# Recognition of an acidic sheet on a DUF2283 protein by an antibody Fv

Burying a carboxylate is costly unless a new partner replaces the water it loses. The site studied here, on a bacterial DUF2283 domain-containing protein, posed that problem repeatedly, because its strands interleave aspartates and glutamates with hydrophobic side chains. All structures were computed, and every statement about binding reflects a prediction for the modelled interface, not a measurement.

Target sequence: MIKFSYDQQTDIFDIKFSDEKIIESEFIEETGLVVDYDENNKIVGIEILSFSKKTAENPELKTLAS

Starting Fv: VH: DVQLVESGGGLVQPGGSLRLSCTVSGISLSRRSITWVRQAPGKGLEYIGYIGRSGSTKYADSVKGRFTISKDTSKNTVYLQMNSLRAEDTAVYYCARIVGDERALALWGQGTLVTVSS VL: DIQMTQSPSTLSASVGDRVTITCQSSQNVYGNNGLSWYQQKPGKAPKLLIYWASSLESGVPSRFSGSGSGTEFTLTISSLQPDDFATYYCAGISGFFTVTFGQGTKLEIK

Folding the sequences together gives this model.
């Protein structure tokens, strides 16, 4: 079950792929993405930092926040 | 259940080198991150750097170019290689973990003392 | 990058007092609440008390609480106990997972 949410105060768009506990995260500087992993190294979520800046560069992303 | 143990501290002369170890039990360091933090005697805590899940590293400006963090997953150990040591590097050195869902240093080792003195 | 300013540097109080320690960052912390509080006693490693600005770490007494968002944060101890005399640090985490500590607050018995 994939869940989407956007927090306008933090400007973070969050994608959840599962409810498993996050054990480890990794920041990808080039993209501003944080990838969250469970204990089995499966991706449980992705956080898109500075989302409004990314929508200015790629306007089609605004539909994800609405 | 998860434990971090630092070792390798000691007395070293200015300009010298020292390698610290952070040995981890209770979890595998394969694809796991470790953070280094130090504390000079009588002073506050100072972030030094970390090694991330993929082996990428980040360093504080105060140590960049002199310190190197590496990981040996077969020994479940993270290393802090310290070169060109200065008196101001005298500190207790801790390894710690940022827990992903807390974004905070939830797990700490006991620390190892490095003294840089003539 | 982020600078953390913690106040006061020293605080004298009595058992049973309500105490407040503040922390201000030069720019927003991660998610506006990526701020944590630590307790440290002499000769010991720091202990995490509060994460995400206001979430209580497991095993920490409920007399500890945190508040704030963005750049201004507060740690409150509602009724000081003898075990609470220690040095306290705030730490902000950036979106790049770098950590910056405040300079510390020594809480002393009056």
């Amino acid at each position: 079950m994939i869940k989407f949410s956007y927090d306008q105060q933090t400007d973070i768009f969050d994608i959840k792929f599962s409810d498993e506990k996050i054990i480890e995260s990794e920041f990808i500087e080039e993209t501003g993405l944080v990838v969250d992993y469970d204990e089995n190294n499966k991706i449980v979520g992705i956080e898109i930092l500075s989302f409004s800046k990314k929508t200015a560069e790629n306007p089609e992303l605004k539909t994800l926040a609405s | 259940d998860v434990q971090l143990v630092e070792s390798g501290g000691g007395l070293v002369q200015p300009g010298g080198s020292l390698r610290l170890s952070c040995t981890v039990s209770g979890i595998s360091l394969s694809r796991r991150s470790i953070t280094w933090v130090r504390q000079a005697p009588g002073k506050g805590l100072e972030y030094i750097g970390y090694i991330g899940r993929s082996g990428s590293t980040k360093y504080a400006d105060s140590v960049k170019g002199r310190f190197t963090i590496s990981k040996d997953t077969s020994k479940n150990t993270v290393y802090l290689q310290m070169n060109s040591l200065r008196a101001e590097d005298t500190a207790v050195y801790y390894c710690a973990r940022i827990v992903g869902d807390e974004r905070a240093l939830a797990l700490w080792g006991q620390g190892t003392l490095v003294t840089v003195s003539s | 990058d982020i600078q953390m300013t913690q106040s006061p540097s020293t605080l004298s109080a009595s058992v049973g007092d309500r105490v407040t320690i503040t922390c201000q960052s030069s720019q927003n912390v991660y998610g506006n609440n990526g701020l944590s509080w630590y307790q440290q006693k002499p000769g010991k490693a720091p202990k995490l008390l509060i994460y995400w600005a206001s979430s209580l770490e497991s095993g920490v007494p409920s007399r500890f609480s945190g508040s704030g968002s963005g750049t201004e944060f507060t740690l409150t101890i509602s009724s000081l106990q003898p075990d609470d005399f220690a040095t306290y640090y705030c730490a902000g985490i950036s979106g790049f997972f770098t950590v910056t500590f405040g300079q510390g607050t020594k809480l002393e018995i009056k």

Numbering is sequential along each chain. Antibody residues carry VH or VL, and all others belong to the target. Each step edited the incumbent, the best design up to that point, and was judged against it.

## 1. VH R32F/VL F97K

VH R32, in CDR-H1, lay against target I23 and E24, while VL F97, in CDR-L3, covered S25, F27 and V34. With phenylalanine and lysine in their places, predicted binding was reduced. VH F32 kept the same neighbours, but VL K97 left its patch for a salt bridge with E24, and VH R103 lost its bridge to D36. The new ion pair may have been poor compensation for the aromatic packing.

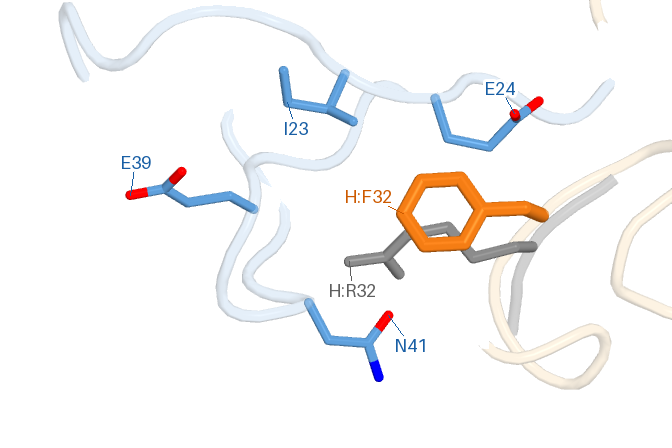
VH R32F near target I23, E24, E39 and N41, with the old side chain in gray, the new one in orange and target residues in blue. Here and below, any dashes link polar atoms that lie close in one sampled model; the description keeps to bonds found in a majority of the models.

## 2. VH G52S/VL G95E

Two glycines received side chains: VH G52 in CDR-H2, which had no stable contact, and VL G95 in CDR-L3, which grazed target F27 and V34. The variant was predicted to bind far more tightly and became the incumbent. VH S52 hydrogen-bonded to E26, VL E95 reached L49, and the CDR-H3 backbone paired with that of I23. Both side chains plausibly filled vacant space, although their contributions could not be separated.

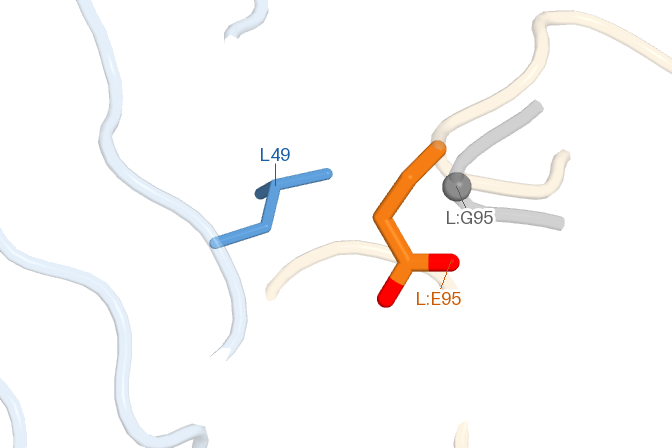
VL G95E beside target L49.

## 3. VH R31Q/K58Y/E102I

VH R31 rested against target N41, whereas VH K58 in CDR-H2 and VH E102 in CDR-H3 had no persistent partner in the incumbent. Removing all three charges reduced predicted binding. VH Q31 still met N41 and the other two remained unengaged, so the contacts offered no explanation.

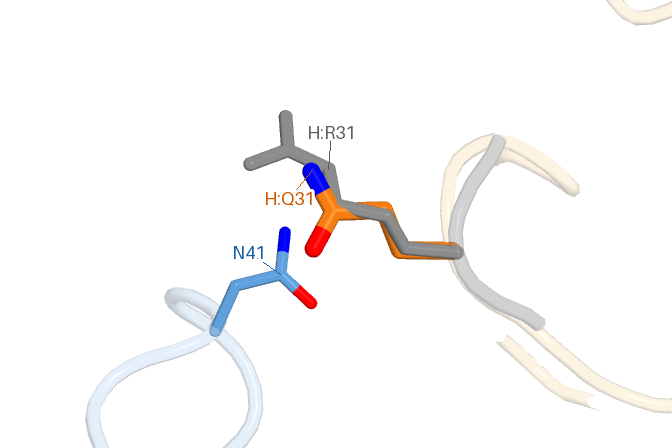
VH R31Q beside target N41.

## 4. VH R103H/VL F96M

VH R103, in CDR-H3, formed salt bridges with target D36 and E47 and a hydrogen bond with S25; VL F96 leaned on F27. The histidine and methionine variant was predicted to bind more weakly. VL M96 retained F27, but VH H103 held no partner. Shorter and mostly neutral, histidine was probably unable to span the carboxylates as arginine had.

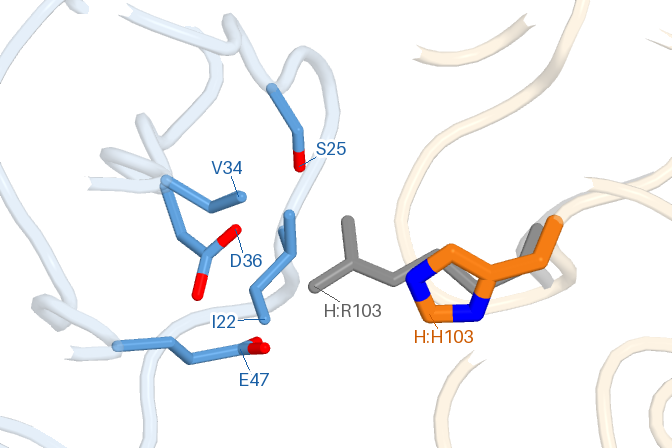
VH R103H with target I22, S25, V34, D36 and E47.

## 5. VH R32L/Y50Q

In the incumbent, VH R32 hydrogen-bonded to target N41 and the backbone of E39, and VH Y50, in CDR-H2, brushed S25. Predicted binding was greatly reduced by the two edits. VH L32 only skimmed E24, VH Q50 found no partner, and VH R53 lost its hold on E24 and Y37. Leucine cannot donate side-chain hydrogen bonds, a possible cause, though either edit could have disturbed the loops.

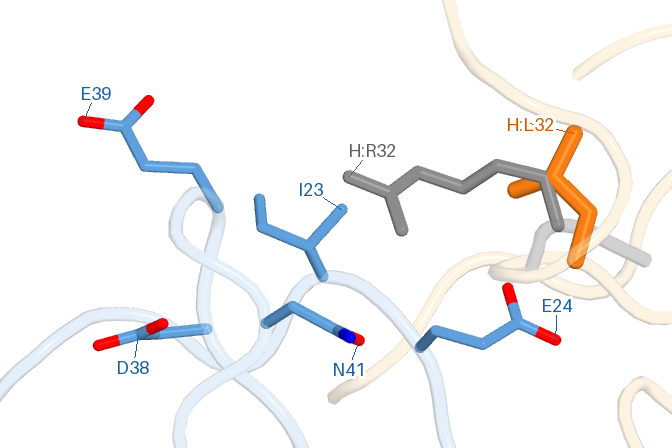
VH R32L with target I23, E24, D38, E39 and N41.

## 6. VH R53H/VL F97W

VH R53, in CDR-H2, stretched across target E24, E26 and Y37, hydrogen-bonding to the tyrosine, and VL F97 contacted S25, E26 and V34. Histidine and tryptophan together gave weaker predicted binding. VH H53 hydrogen-bonded to E26 instead of Y37, and VL W97 kept S25 and V34. CDR-H3 meanwhile lost contacts with I22, I23 and S25, suggesting that the new rings had unsettled the neighbouring loop.

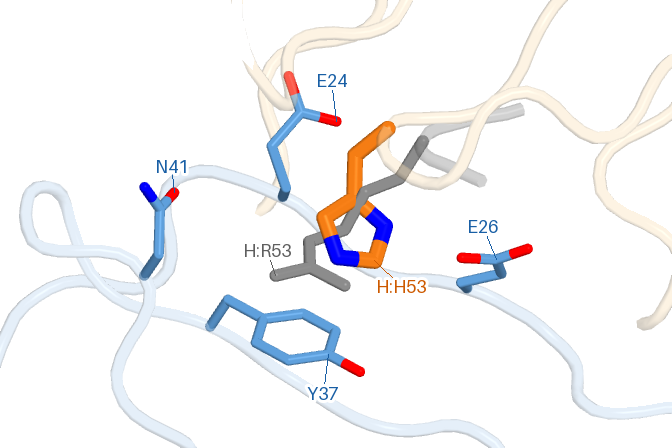
VH R53H with target E24, E26, Y37 and N41.

## 7. VH R32L/VL G31L

Leucine again replaced VH R32, the donor to target E39 and N41, and also VL G31, which sat in CDR-L1 at the fringe of T10 and I12. The design was predicted to bind much more weakly. VL L31 settled against T10 and I12, but VH L32 made only glancing contact, and VH R53 again lost E24 and Y37. This echo of step 5 implicated the shared edit without isolating it.

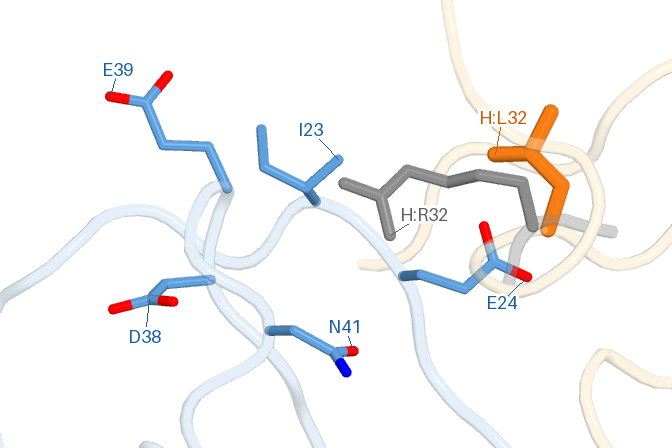
VH R32L near target I23, E24, D38, E39 and N41.

## 8. VH S33D/Y50N/S56L

VH S33, in CDR-H1, hydrogen-bonded to target E24 through both backbone and side chain, while VH Y50 and VH S56 lightly touched S25 and E26, respectively. Predicted binding fell sharply with the triple edit. The complex could not be modelled reliably, leaving no contacts to interpret. Repulsion between VH D33 and E24 was a reasonable suspect, but the other edits may have contributed.

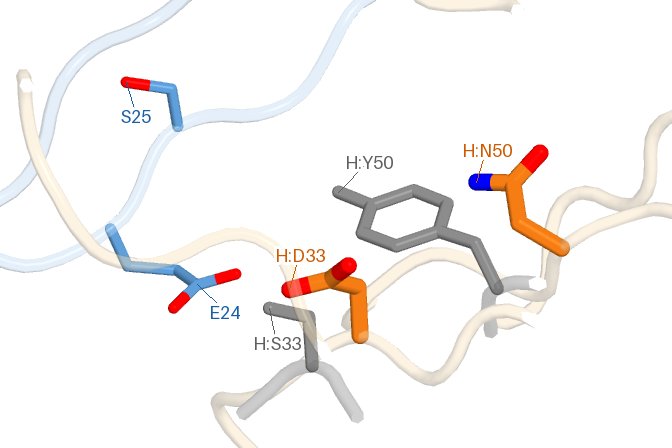
VH S33D/Y50N beside target E24 and S25.

## 9. VH K58Y/VL N33Y/F96S

Neither VH K58 nor VL N33, in CDR-L1, had a steady partner, and VL F96 lay against target F27. Introducing two tyrosines and a serine improved predicted binding, and all three edits were carried forward. VL Y33 reached Q9 and T10, VL Y30 gained V34 and L49, and VL S96 still met F27, while VH Y58 remained unengaged. Broader coverage by CDR-L1 was the likeliest explanation.

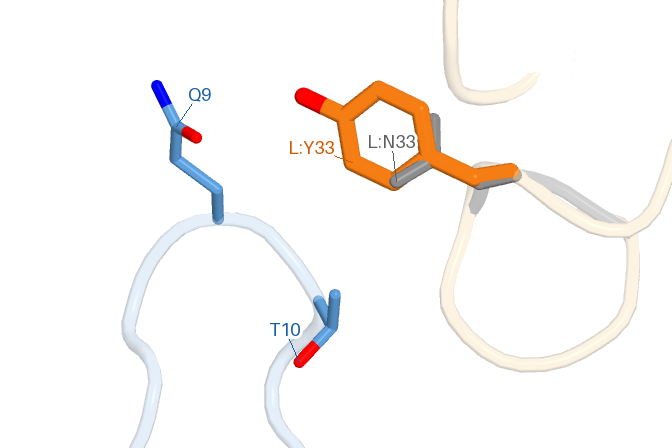
VL N33Y beside target Q9 and T10, with the old binder superposed on the new pose.

## 10. VH R31Q/R97K

VH R31 adjoined target N41, and VH R97, in CDR-H3, formed a salt bridge with E24. After the switch to glutamine and lysine, predicted binding was essentially unchanged, so the incumbent stood. Both contacts survived, although VH R32 released the E39 backbone. Lysine apparently supplied the charge that E24 required.

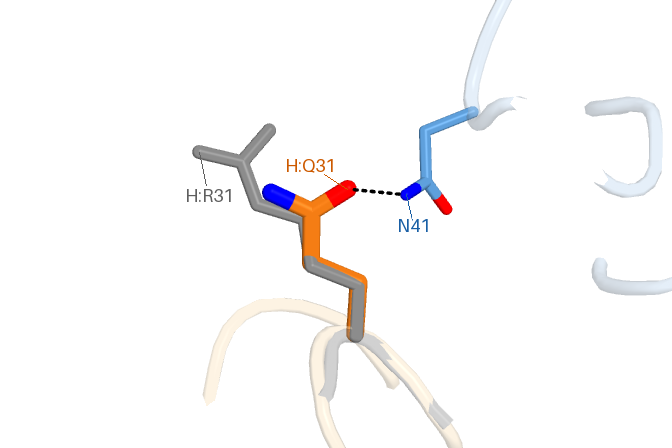
VH R31Q next to target N41.

## 11. VH S52N/R103Y/VL Y30L

These edits replaced VH S52, hydrogen-bonded to target E26; VH R103, the partner of S25, D36 and E47; and VL Y30, which covered V34 and L49 and hydrogen-bonded to E47. A large reduction in predicted binding followed. VH N52 and VL L30 merely grazed E26 and T10, respectively. VH Y103 hydrogen-bonded to E47, but VH D101 now lay close to that like charge. Several polar anchors had gone at once, and blame could not be apportioned.

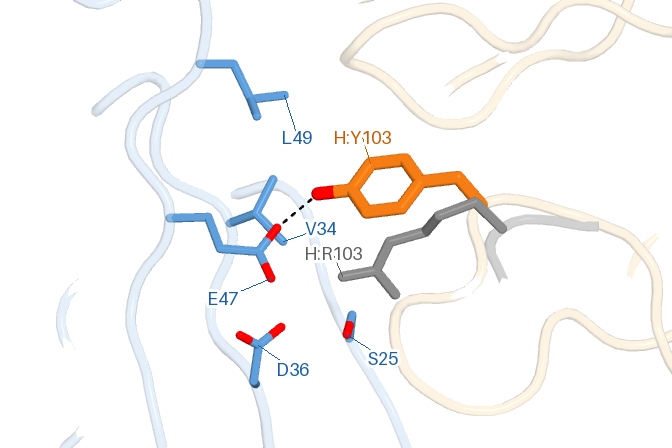
VH R103Y with target S25, V34, D36, E47 and L49.

## 12. VL Y33F/S96V

VL Y33 rested on target Q9 and T10, and VL S96 on F27. Exchanging these hydroxyl-bearing residues for phenylalanine and valine gave a design predicted to bind far more weakly. VL V96 kept F27, but VL F33 disengaged, and VH R103 lost S25 and D36. The tyrosine hydroxyl may have suited the polar loop, or the branched valine may have shifted the pose.

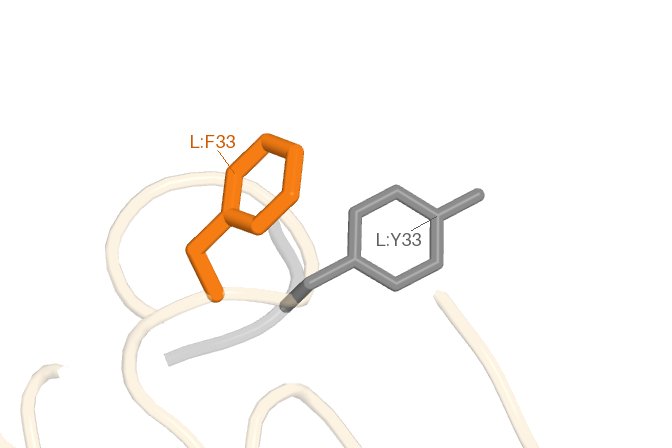
VL Y33F, with the old binder superposed on the new pose and no target residue close enough to draw.

## 13. VH R97Y/VL E95Y

Tyrosines replaced VH R97, paired with target E24, and VL E95, which then lay against F27. Predicted binding was markedly reduced. VL Y95 moved to I12 and L49, while VH Y97 only brushed I23 and E24. Since lysine had been tolerated at VH 97, loss of the positive charge was a plausible cause, though bulk at VL 95 could also have mattered.

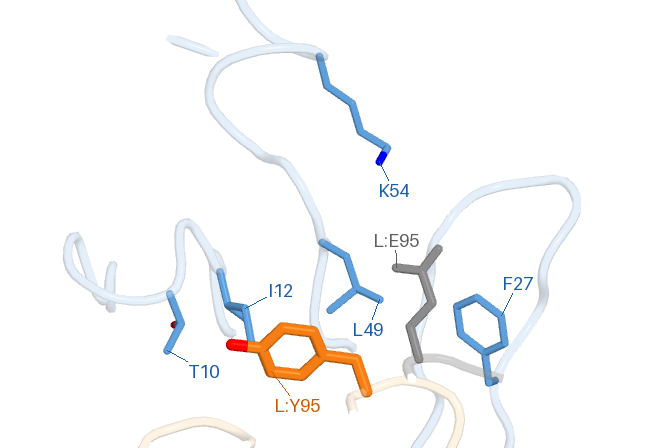
VL E95Y with target T10, I12, F27, L49 and K54.

## 14. VH E102I/VL Y33R

VH E102 had no lasting contact, whereas VL Y33 lay over target Q9 and T10. With isoleucine and arginine there, the Fv was predicted to bind more weakly. VH I102 stayed unengaged, and VL R33 scarcely reached T10. As with phenylalanine in step 12, the loop contact faded, consistent with a preference for tyrosine; however, VH E102I had also featured in the loss at step 3.

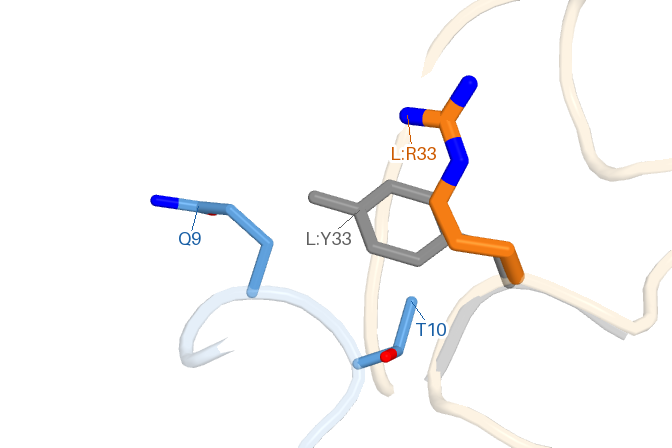
VL Y33R beside target Q9 and T10.

## 15. VH R103I/VL G31S

VH R103 engaged target S25, D36 and E47, and VL G31 sat loosely beside Q9, T10, I12 and L49. The paired edits greatly reduced predicted binding. VL S31 gained hydrogen bonds to the backbone of T10 and D11, but VH I103 made no stable contact. Depriving the carboxylates of their counter-charge probably outweighed the new bonds.

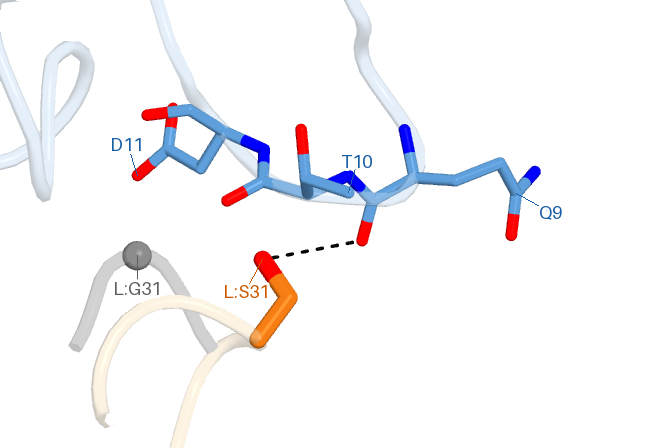
VL G31S with target Q9, T10 and D11, the old binder superposed on the new pose.

## 16. VH R103Y/VL F97L

Tyrosine again replaced VH R103 at target S25, D36 and E47, while leucine replaced VL F97, which spanned S25, E26, F27 and V34. Predicted binding was reduced. VH Y103 hydrogen-bonded to both carboxylates, and VL L97 kept all its neighbours except V34. A neutral donor may have been only a partial substitute for arginine, and the smaller leucine could have added to the loss.

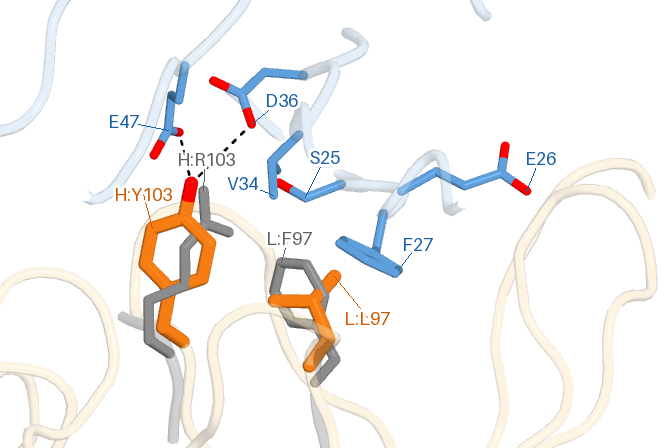
VL F97L and VH R103Y with target S25, E26, F27, V34, D36 and E47.

## 17. VH Y50H/R97K

VH Y50 made marginal contact with target S25, and VH R97 bridged to E24. The histidine and lysine variant was predicted to bind more tightly and replaced the incumbent. VH K97 preserved the salt bridge, VH H50 had no steady partner, and VH R53 traded its bridge to E26 for a backbone hydrogen bond. Step 10 hinted that VH Y50H made the difference, but neither edit was tested alone, and the contacts did not clearly explain the gain.

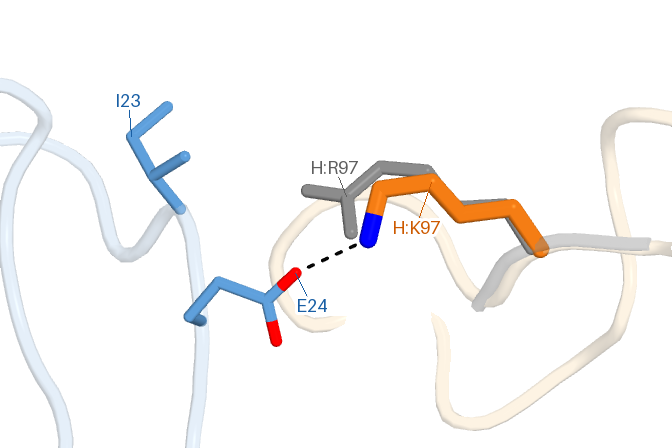
VH R97K beside target I23 and E24.

## What the target asks of a binder

The best design overall combined VH Y50H/G52S/K58Y/R97K with VL N33Y/G95E/F96S and was predicted to bind far more tightly than the starting Fv, through a confidently modelled interface.

Final Fv: VH: DVQLVESGGGLVQPGGSLRLSCTVSGISLSRRSITWVRQAPGKGLEYIGHISRSGSTYYADSVKGRFTISKDTSKNTVYLQMNSLRAEDTAVYYCAKIVGDERALALWGQGTLVTVSS VL: DIQMTQSPSTLSASVGDRVTITCQSSQNVYGNYGLSWYQQKPGKAPKLLIYWASSLESGVPSRFSGSGSGTEFTLTISSLQPDDFATYYCAGISESFTVTFGQGTKLEIK

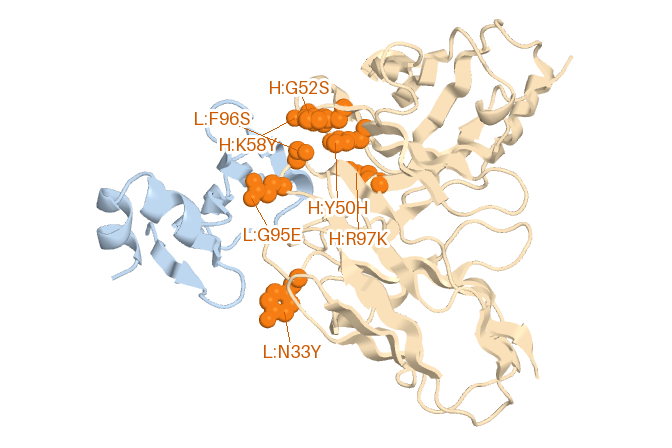
The final complex, with the target in pale blue, the binder in pale orange and side chains that differ from the start as orange spheres.

Although no edit was tested alone, the predictions favored a suitable partner for each central carboxylate: arginine at VH 103 for target D36 and E47, lysine or arginine at VH 97 with serine at VH 33 for E24, and serines at VH 52 and VH 54 for E26. They also favored retaining the arginines at VH 32 and VH 53, alongside E24.

Around this polar core, the preferred designs had phenylalanine at VL 97 over target F27 and V34, tyrosine at VL 30 covering V34 and L49 while bonding to E47, glutamate at VL 95 near F27 and L49, and tyrosine at VL 33 against Q9 and T10. The predictions disfavored designs that removed the positive charge at VH 97 or VH 103, placed leucine at VH 32, or set an acid beside E24, and added contacts at the periphery did not make up for losses in the core.